Side-chain swaps in a nanobody against a TadE-like protein

The target, a TadE-like protein from Posidoniimonas corsicana: MLLVVFALLDLGVAAVRDNTLSKAGRQVAREAVMSSRFAPAGVPSWGPATYSGVLDDGQIAPLVAGTPLPLLSADEVAVTVEWIDGDNAPGDRVRVTLAYDHAPLLGSLLPWGQTALRSETTMCITH

The starting nanobody (VHH): QVQLVETGGGLVQAGGSLRLSCVASGGTSNILAIGWFRQAPGKERDFVAGIIIIFGLIYYQDSVKGRFTISRDNAKNTVYLQMNSLKPEDTAVYYCKARVRGGYYSDETYDVWGRGTLVTVSS

In silico complex, binder last:
């Protein structure tokens, strides 16, 4: 009886975390596309085509400041932003991946272990 | 409101170097991207180099890659453009541009331009 209740709570927490990752991922992707408009379409050679870090990085945190992060620690959410096509031309893609390792609420008391939650969002650059 | 002030322009001989500075003030935590554009007489304003601050990404126009270096001093809210191996075709008014978010909870963004600083490269 108690184990079933805690298993249901754990699934609920995982569902909230997964939904929150998707929302945060969309916000980061939108801001990445908007920031890519800084230069004229197709002109600049891109530097590093990939960013990796965590959601509470001082440079990333303002992107999601208006997005509630229930049940997540921003410093534990891995963020990858990739300019897939290597430039900022119209129609080129930005891909954002968020990852979080969900540990069961009761640790080893539940029959499943740590679950990797992942959200992937791809948006096209417009000018 | 964010304000940008450029300094460092002047007259230099071909092959020389200049360092431009763009000092940002007023709500600088809302700056998402900052960089340099230039406008030669009779030409459109052209991209030179930029930093997307929120991702630490740096971009250069192909014609300046390897000669110009953009960098940022977060403590001073200042962005630099180190221009080396200058050519007469680099002669232009150099403008600092920032893309700014309109507050922590705003989806609106806007561009801010500086007044420009003249760089003249003589033969």
């Amino acid at each position: 009886m108690l184990l079933v209740v805690f298993a249901l709570l754990d699934l609920g927490v995982a569902a909230v975390r997964d939904n929150t990752l998707s929302k945060a991922g969309r916000q980061v992707a939108r801001e990445a596309v908007m920031s890519s408009r800084f230069a004229p379409a197709g002109v600049p050679s891109w530097g590093p085509a990939t960013y990796s870090g965590v959601l509470d990085d001082g440079q990333i945190a303002p992107l999601v400041a208006g997005t509630p992060l229930p049940l997540l620690s921003a410093d534990e959410v891995a963020v990858t932003v990739e300019w897939i096509d290597g430039d900022n031309a119209p129609g080129d893609r930005v891909r954002v991946t968020l990852a979080y390792d969900h540990a069961p609420l009761l640790g080893s008391l539940l029959p499943w272990g740590q679950t990797a939650l992942r959200s992937e969002t791809t948006m096209c650059i417009t000018h | 409101q964010v304000q940008l002030v450029e300094t460092g322009g002047g007259l230099v001989q071909a092959g020389g170097s200049l360092r431009l500075s763009c000092v940002a003030s007023g709500g600088t935590s809302n700056i998402l991207a900052i960089g340099w554009f230039r406008q030669a007489p009779g030409k459109e304003r052209d991209f030179v180099a930029g930093i997307i601050i929120i991702f630490g990404l740096i971009y250069y126009q192909d014609s300046v890659k390897g000669r110009f270096t953009i960098s940022r001093d977060n403590a001073k809210n200042t962005v630099y453009l180190q221009m080396n191996s200058l050519k007469p075709e680099d002669t232009a008014v150099y403008y600092c541009k920032a893309r700014v978010r309109g507050g922590y909870y705003s989806d609106e963004t806007y561009d801010v331009w500086g007044r420009g600083t003249l760089v003249t490269v003589s033969s």

The site on the target comprised helical residues (V28, R30 to A32, M34 to F38, I60, L63), strand residues (A49, Y51, V81, W83) and loops (A39, P40, V43 to W46, Q59). At the start, the nanobody's CDR2 lay against a largely nonpolar patch around the target's Y51, I60 and W83, while CDR3 formed salt bridges with R30 and E31. Side chains from CDR1, CDR3 and the framework surrounded the target's F38. Numbering runs sequentially along each chain and follows no antibody scheme.

All structures here were predicted, and every binding outcome was computed from them rather than measured. Each variant was built on the working design, meaning the best one so far, and compared with it.

A33D, in CDR1, ranked lower than the starting nanobody. The alanine had rested against the target's F38, and the aspartate variant could not be placed on the target reliably. A carboxylate gives up favorable contact with water when it is buried, and a phenyl ring probably offered little in return.

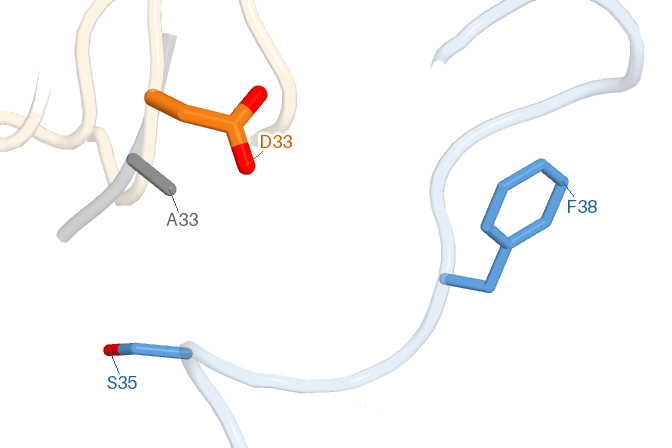
The nanobody's A33D near the target's S35 and F38, with the old side chain in gray, the new one in orange and target residues in blue. Throughout, dashed lines are the polar contacts of just the one model drawn; the text goes by what most predictions agree on, which may be fewer bonds.

F55R, in CDR2, was predicted to be severely damaging. The phenylalanine had occupied a pocket lined by the target's A32, Y51, I60, V81 and W83, and with arginine no dependable binding mode emerged. Such a lining is likely a poor home for a charged group.

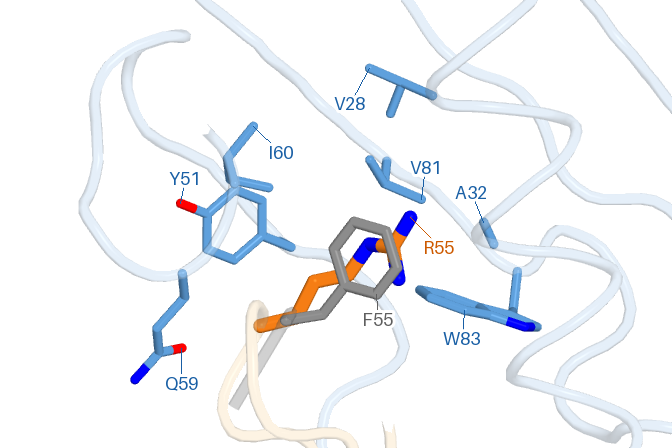
F55R laid onto the earlier design's pose, among target residues including A32, Y51, I60, V81 and W83.

For F55Y the predicted effect was negative, and the position of the nanobody was again uncertain. Tyrosine keeps the ring that had filled the pocket but adds a hydroxyl at its tip. That group may have lacked room or a hydrogen-bond partner, although the penalty was smaller than for arginine.

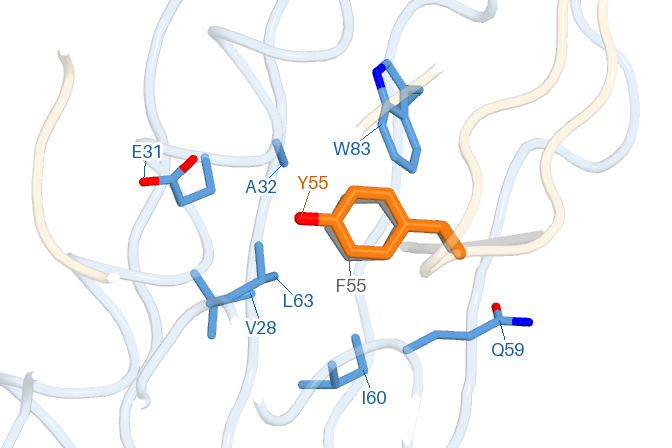
F55Y laid onto the earlier design's pose, with target residues including V28, A32, I60 and W83.

I54T+Y59L, both in CDR2, was predicted to be advantageous and became the working design. The isoleucine had made nonpolar contact with the target's Q59 and L63. Threonine stayed against Q59, left L63 and formed a hydrogen bond to E31, so its hydroxyl seemed suited to this polar edge of the pocket. At nanobody position 59, leucine lay against the target's W46, whereas tyrosine had touched P44 and S45.

Other nanobody residues gained contacts too: L32 with the target's M34, I52 with W46, and F55 with E31. Because neither swap was tested alone, the gain could be credited only to the pair.

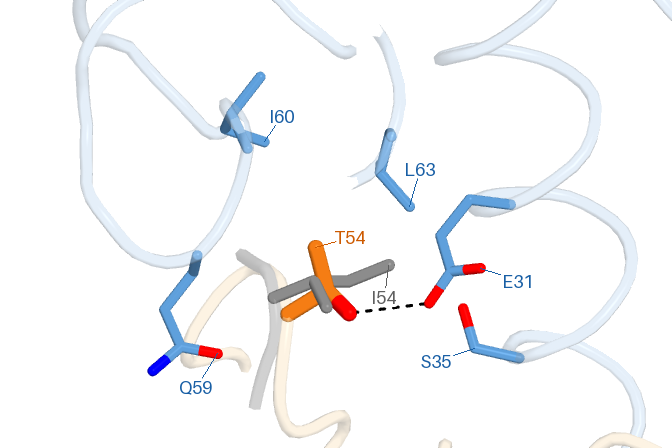
I54T beside the target's E31, S35, Q59, I60 and L63.

With R99H, in CDR3, predicted affinity was higher, and this swap was carried forward as well. In the working design, arginine had been hydrogen-bonded to the backbone of the target's R37 while lying against R37 and F38. Histidine kept both neighbors but bonded to the backbone of M34, and the backbone of the nanobody's S106 gained a hydrogen bond to the target's R30. A compact, mostly neutral ring may have fitted here better than a long cation next to another arginine.

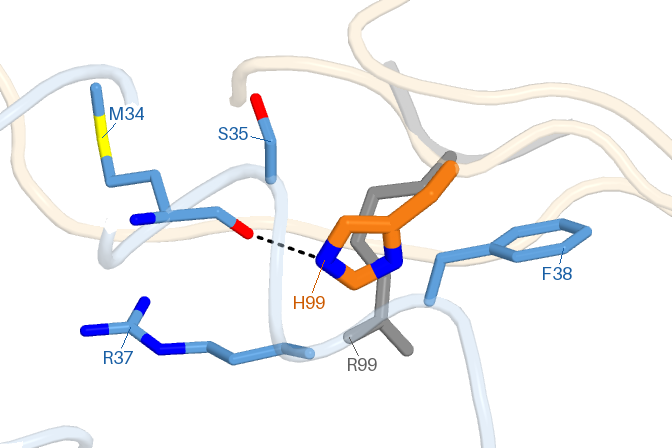
R99H with the target's M34, S35, R37 and F38.

K97D, also in CDR3, ranked far lower. Lysine had lain along the target's F38 and donated a hydrogen bond to its backbone, but the aspartate variant yielded no trustworthy complex. Aspartate is much shorter, carries the opposite charge and cannot normally donate that bond, so it probably failed to replace either interaction.

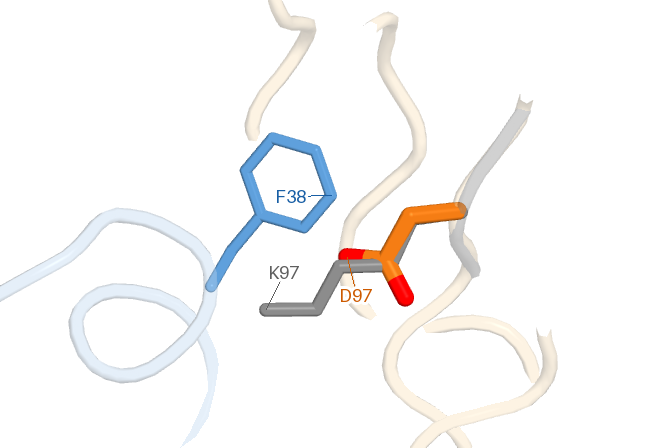
K97D laid onto the earlier design's pose, next to the target's F38.

L57F, in CDR2, was predicted to be harmless but brought no clear gain, so leucine stayed. Leucine had touched the target's A49 and W83, and phenylalanine kept these while reaching T50 and Y51. There appeared to be room for a larger hydrophobic group, though a wider set of contacts did not translate into a better rank.

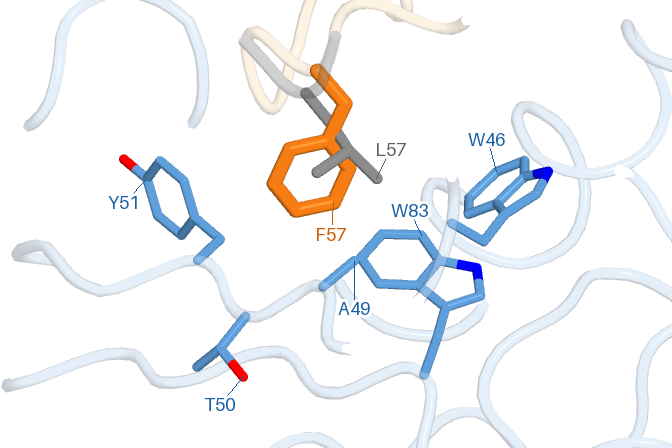
L57F with the target's W46, A49, T50, Y51 and W83.

The predicted effect of L57A was strongly negative. With only a methyl group in place of the leucine that had covered the target's A49 and W83, the nanobody had no convincing placement. Together with the phenylalanine result, this suggested that the position needed a certain amount of nonpolar bulk, and that leucine already supplied enough.

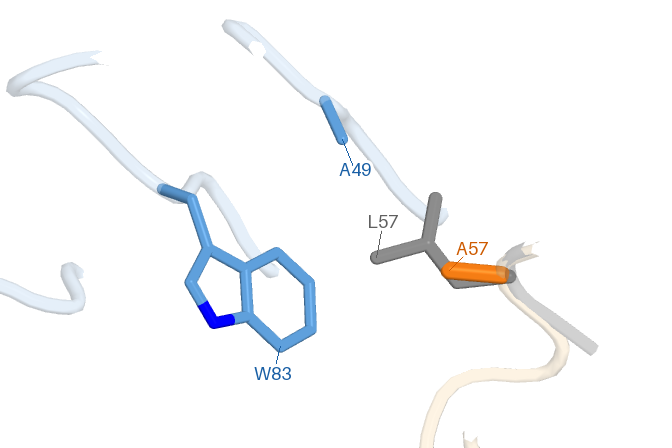
L57A laid onto the earlier design's pose, facing the target's A49 and W83.

H99W was predicted to be very harmful. Histidine had fitted against the target's R37 and F38 while bonding to the M34 backbone, and no reliable arrangement was found for tryptophan. Its rigid double ring may have been too broad for a space that had accepted both a small ring and a flexible arginine.

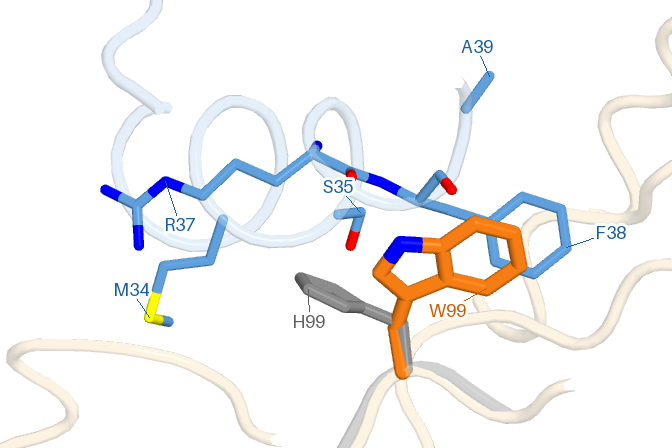
H99W laid onto the earlier design's pose, with the target's M34, S35, R37, F38 and A39.

Predicted affinity was much lower for F55L. By this stage the phenylalanine touched the target's V28 and E31 as well as A32, Y51, I60, V81 and W83. Leucine is also nonpolar, yet it left the binding mode in doubt. Hydrophobicity alone was apparently insufficient, and the pocket seemed to call for the size and flat shape of a phenyl ring.

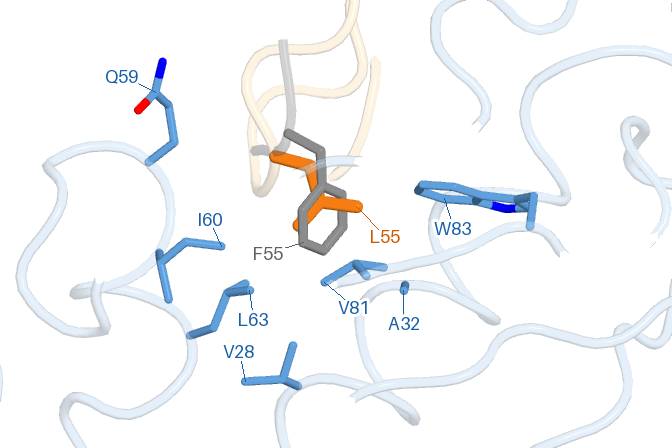
F55L among target residues including V28, A32, I60, V81 and W83.

F55N+S106W, spanning CDR2 and CDR3, ranked far below the working design and gave no credible complex. The first swap put a small polar amide in place of the pocket-filling ring. The second added bulk where the nanobody's backbone had bonded to the target's R30. The other swaps at position 55 made asparagine a plausible culprit, but the effect of tryptophan remained unknown.

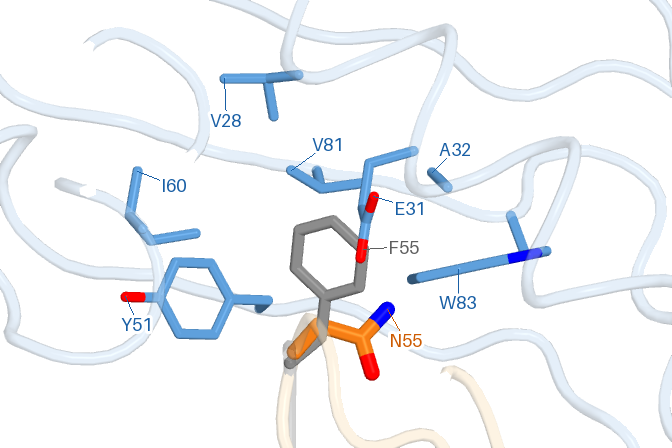
F55N laid onto the earlier design's pose, with target residues including A32, Y51, I60, V81 and W83.

For A33L+G50D, in CDR1 and CDR2, the predicted effect was sharply negative. The alanine had sat against the target's F38 and the glycine had just grazed it. With both enlarged, the nanobody could not be positioned with any certainty. Crowding by leucine, burial of the aspartate's charge, or both could have been responsible.

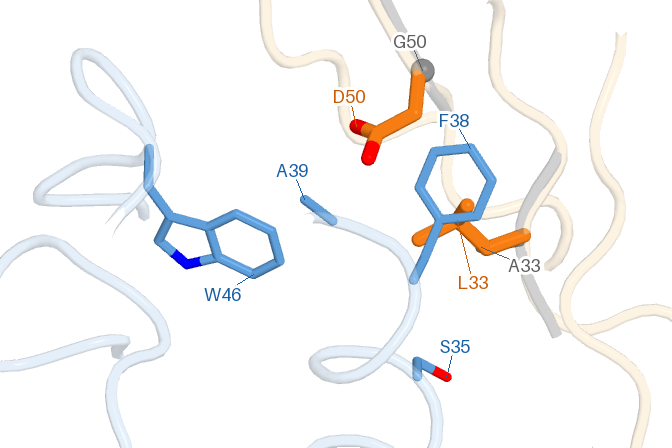
A33L+G50D laid onto the earlier design's pose, near the target's S35, F38, A39 and W46.

G35R, in CDR1, was predicted to be highly damaging. This glycine had also made only marginal contact with the target's F38, and the arginine variant had no well-defined placement. A glycine that touches little can still matter by leaving space, and a long, charged side chain probably intruded on the room that F38 occupied.

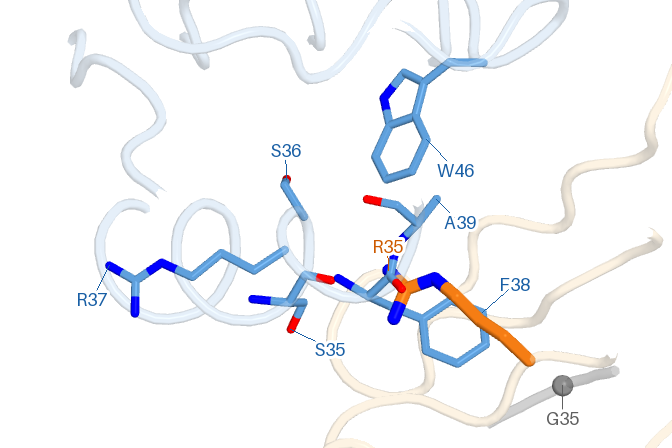
G35R laid onto the earlier design's pose, with the target's S35 to A39 and W46.

H99N ranked lower. Asparagine still touched the target's F38, but it lost histidine's contact with R37 and the hydrogen bond to the M34 backbone. Bonds from the nanobody's D62 to the target's S45, and from the S106 backbone to R30, also disappeared. Of the residues tried at position 99, histidine seemed to offer the best combination of size and hydrogen-bond geometry.

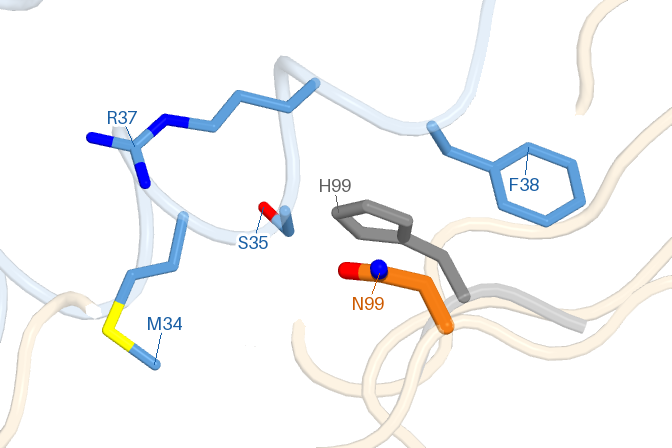
H99N with the target's M34, S35, R37 and F38.

A33I+I34M, both in CDR1, was predicted to be very harmful. Isoleucine at position 33 kept the contact with the target's F38 and added S35, while position 34 only brushed F38 before and after. Meanwhile the framework residue F47 lost the target's A39 and P40, and the nanobody's D62 lost its bond to S45. Extra bulk beside F38 may have pushed the framework away, although the two swaps were not separated.

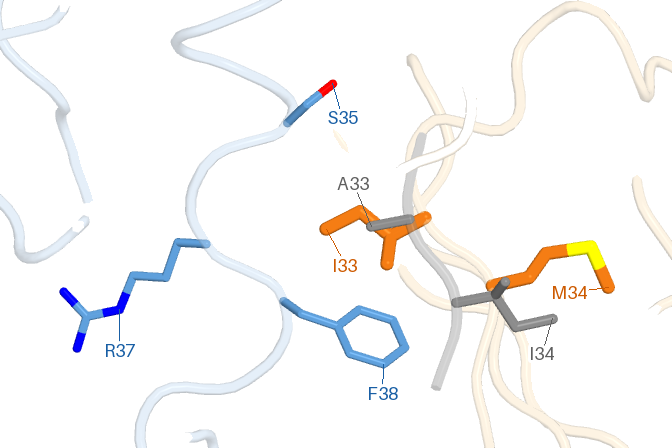
A33I+I34M near the target's S35, R37 and F38.

With I53R, in CDR2, predicted affinity was lower. Isoleucine had scarcely reached the target's Q59, whereas arginine formed a salt bridge with E31 and lay against L63. The nanobody's L32 gained contact with E31 and a backbone hydrogen bond to S35. However, T54 lost its bond and contact with E31 while gaining A32, and F55 lost V28. The new salt bridge appeared to disturb an arrangement that was worth more than it added.

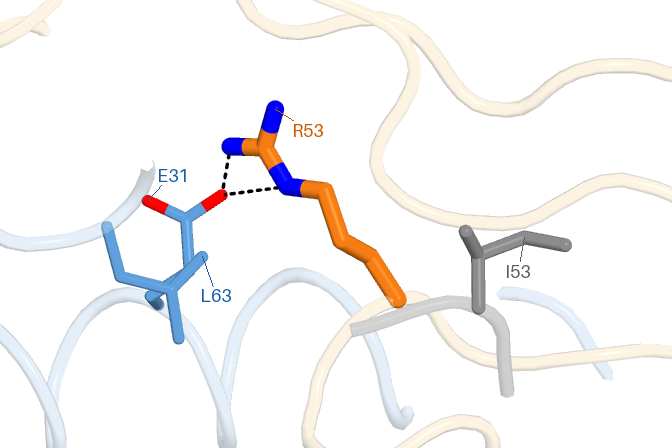
I53R with the target's E31 and L63.

I34F, in CDR1, was predicted to be tolerated, ranking about level with the working design, and was not kept. Phenylalanine had as little contact with the target's F38 as isoleucine did. This tolerance hinted that position 33 had caused the trouble in A33I+I34M, without proving it.

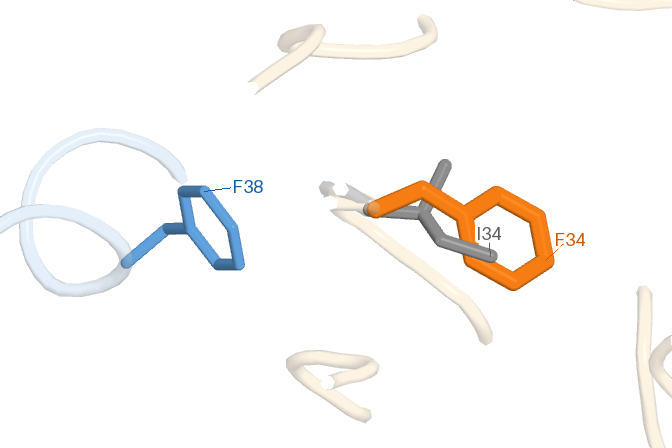
I34F near the target's F38.

I52M, in CDR2, was predicted to be helpful and joined the working design. Isoleucine had by then been touching only the target's S35. Methionine kept that contact and extended to S36, W46 and W83. Its longer, unbranched chain probably let it settle against the two tryptophans, whose rings are good partners for a polarizable sulfur.

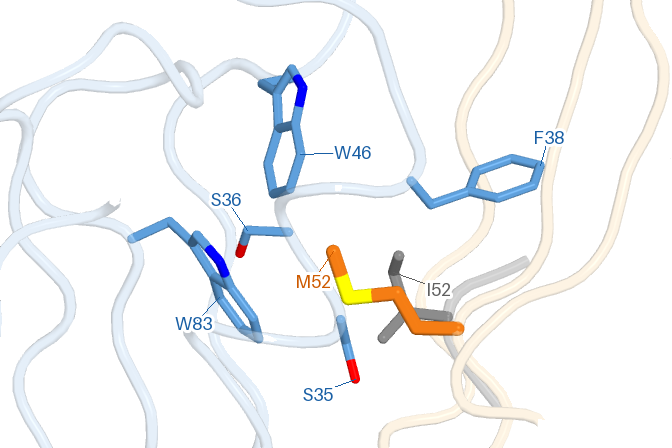
I52M with the target's S35, S36, F38, W46 and W83.

The best design overall carried I52M+I54T+Y59L+R99H. It ranked far higher than the start, and its predicted interface was of moderate confidence.

Its sequence: QVQLVETGGGLVQAGGSLRLSCVASGGTSNILAIGWFRQAPGKERDFVAGIMITFGLILYQDSVKGRFTISRDNAKNTVYLQMNSLKPEDTAVYYCKAHVRGGYYSDETYDVWGRGTLVTVSS

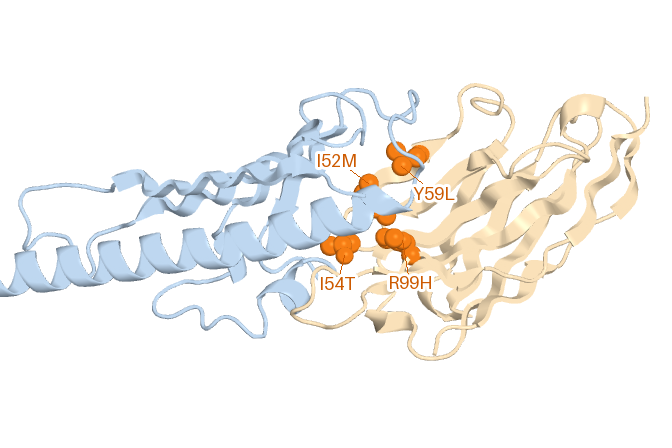
The whole final complex, with the target in pale blue, the nanobody in pale orange and the side chains that differ from the start as orange spheres.

Against this target, the predictions favored a hydrophobic CDR2 built around phenylalanine at position 55, which filled the pocket between the target's V28, A32, Y51, I60, V81 and W83. Beside it, they favored methionine at 52 and leucine or phenylalanine at 57 to cover the target's W46 and W83. Threonine at 54, bonded to the target's E31, and leucine at 59, against W46, were favored as a pair.

The target's F38 was the other focus. It was best served by small residues at nanobody positions 33, 35 and 50, with the framework's F37 and F47 alongside, although position 50 was changed only in combination. Lysine at 97 and histidine at 99 supplied both contact with the ring and hydrogen bonds to the target's backbone. The nanobody's R101 and D107 formed salt bridges with the target's E31 and R30 in both the starting and final designs, but were never varied.

The predictions argued against polar or smaller side chains at 55, trimming 57 to alanine, and placing acidic or oversized groups around the target's F38. They also gave no reason to pursue a new contact at the cost of those its neighbors already made.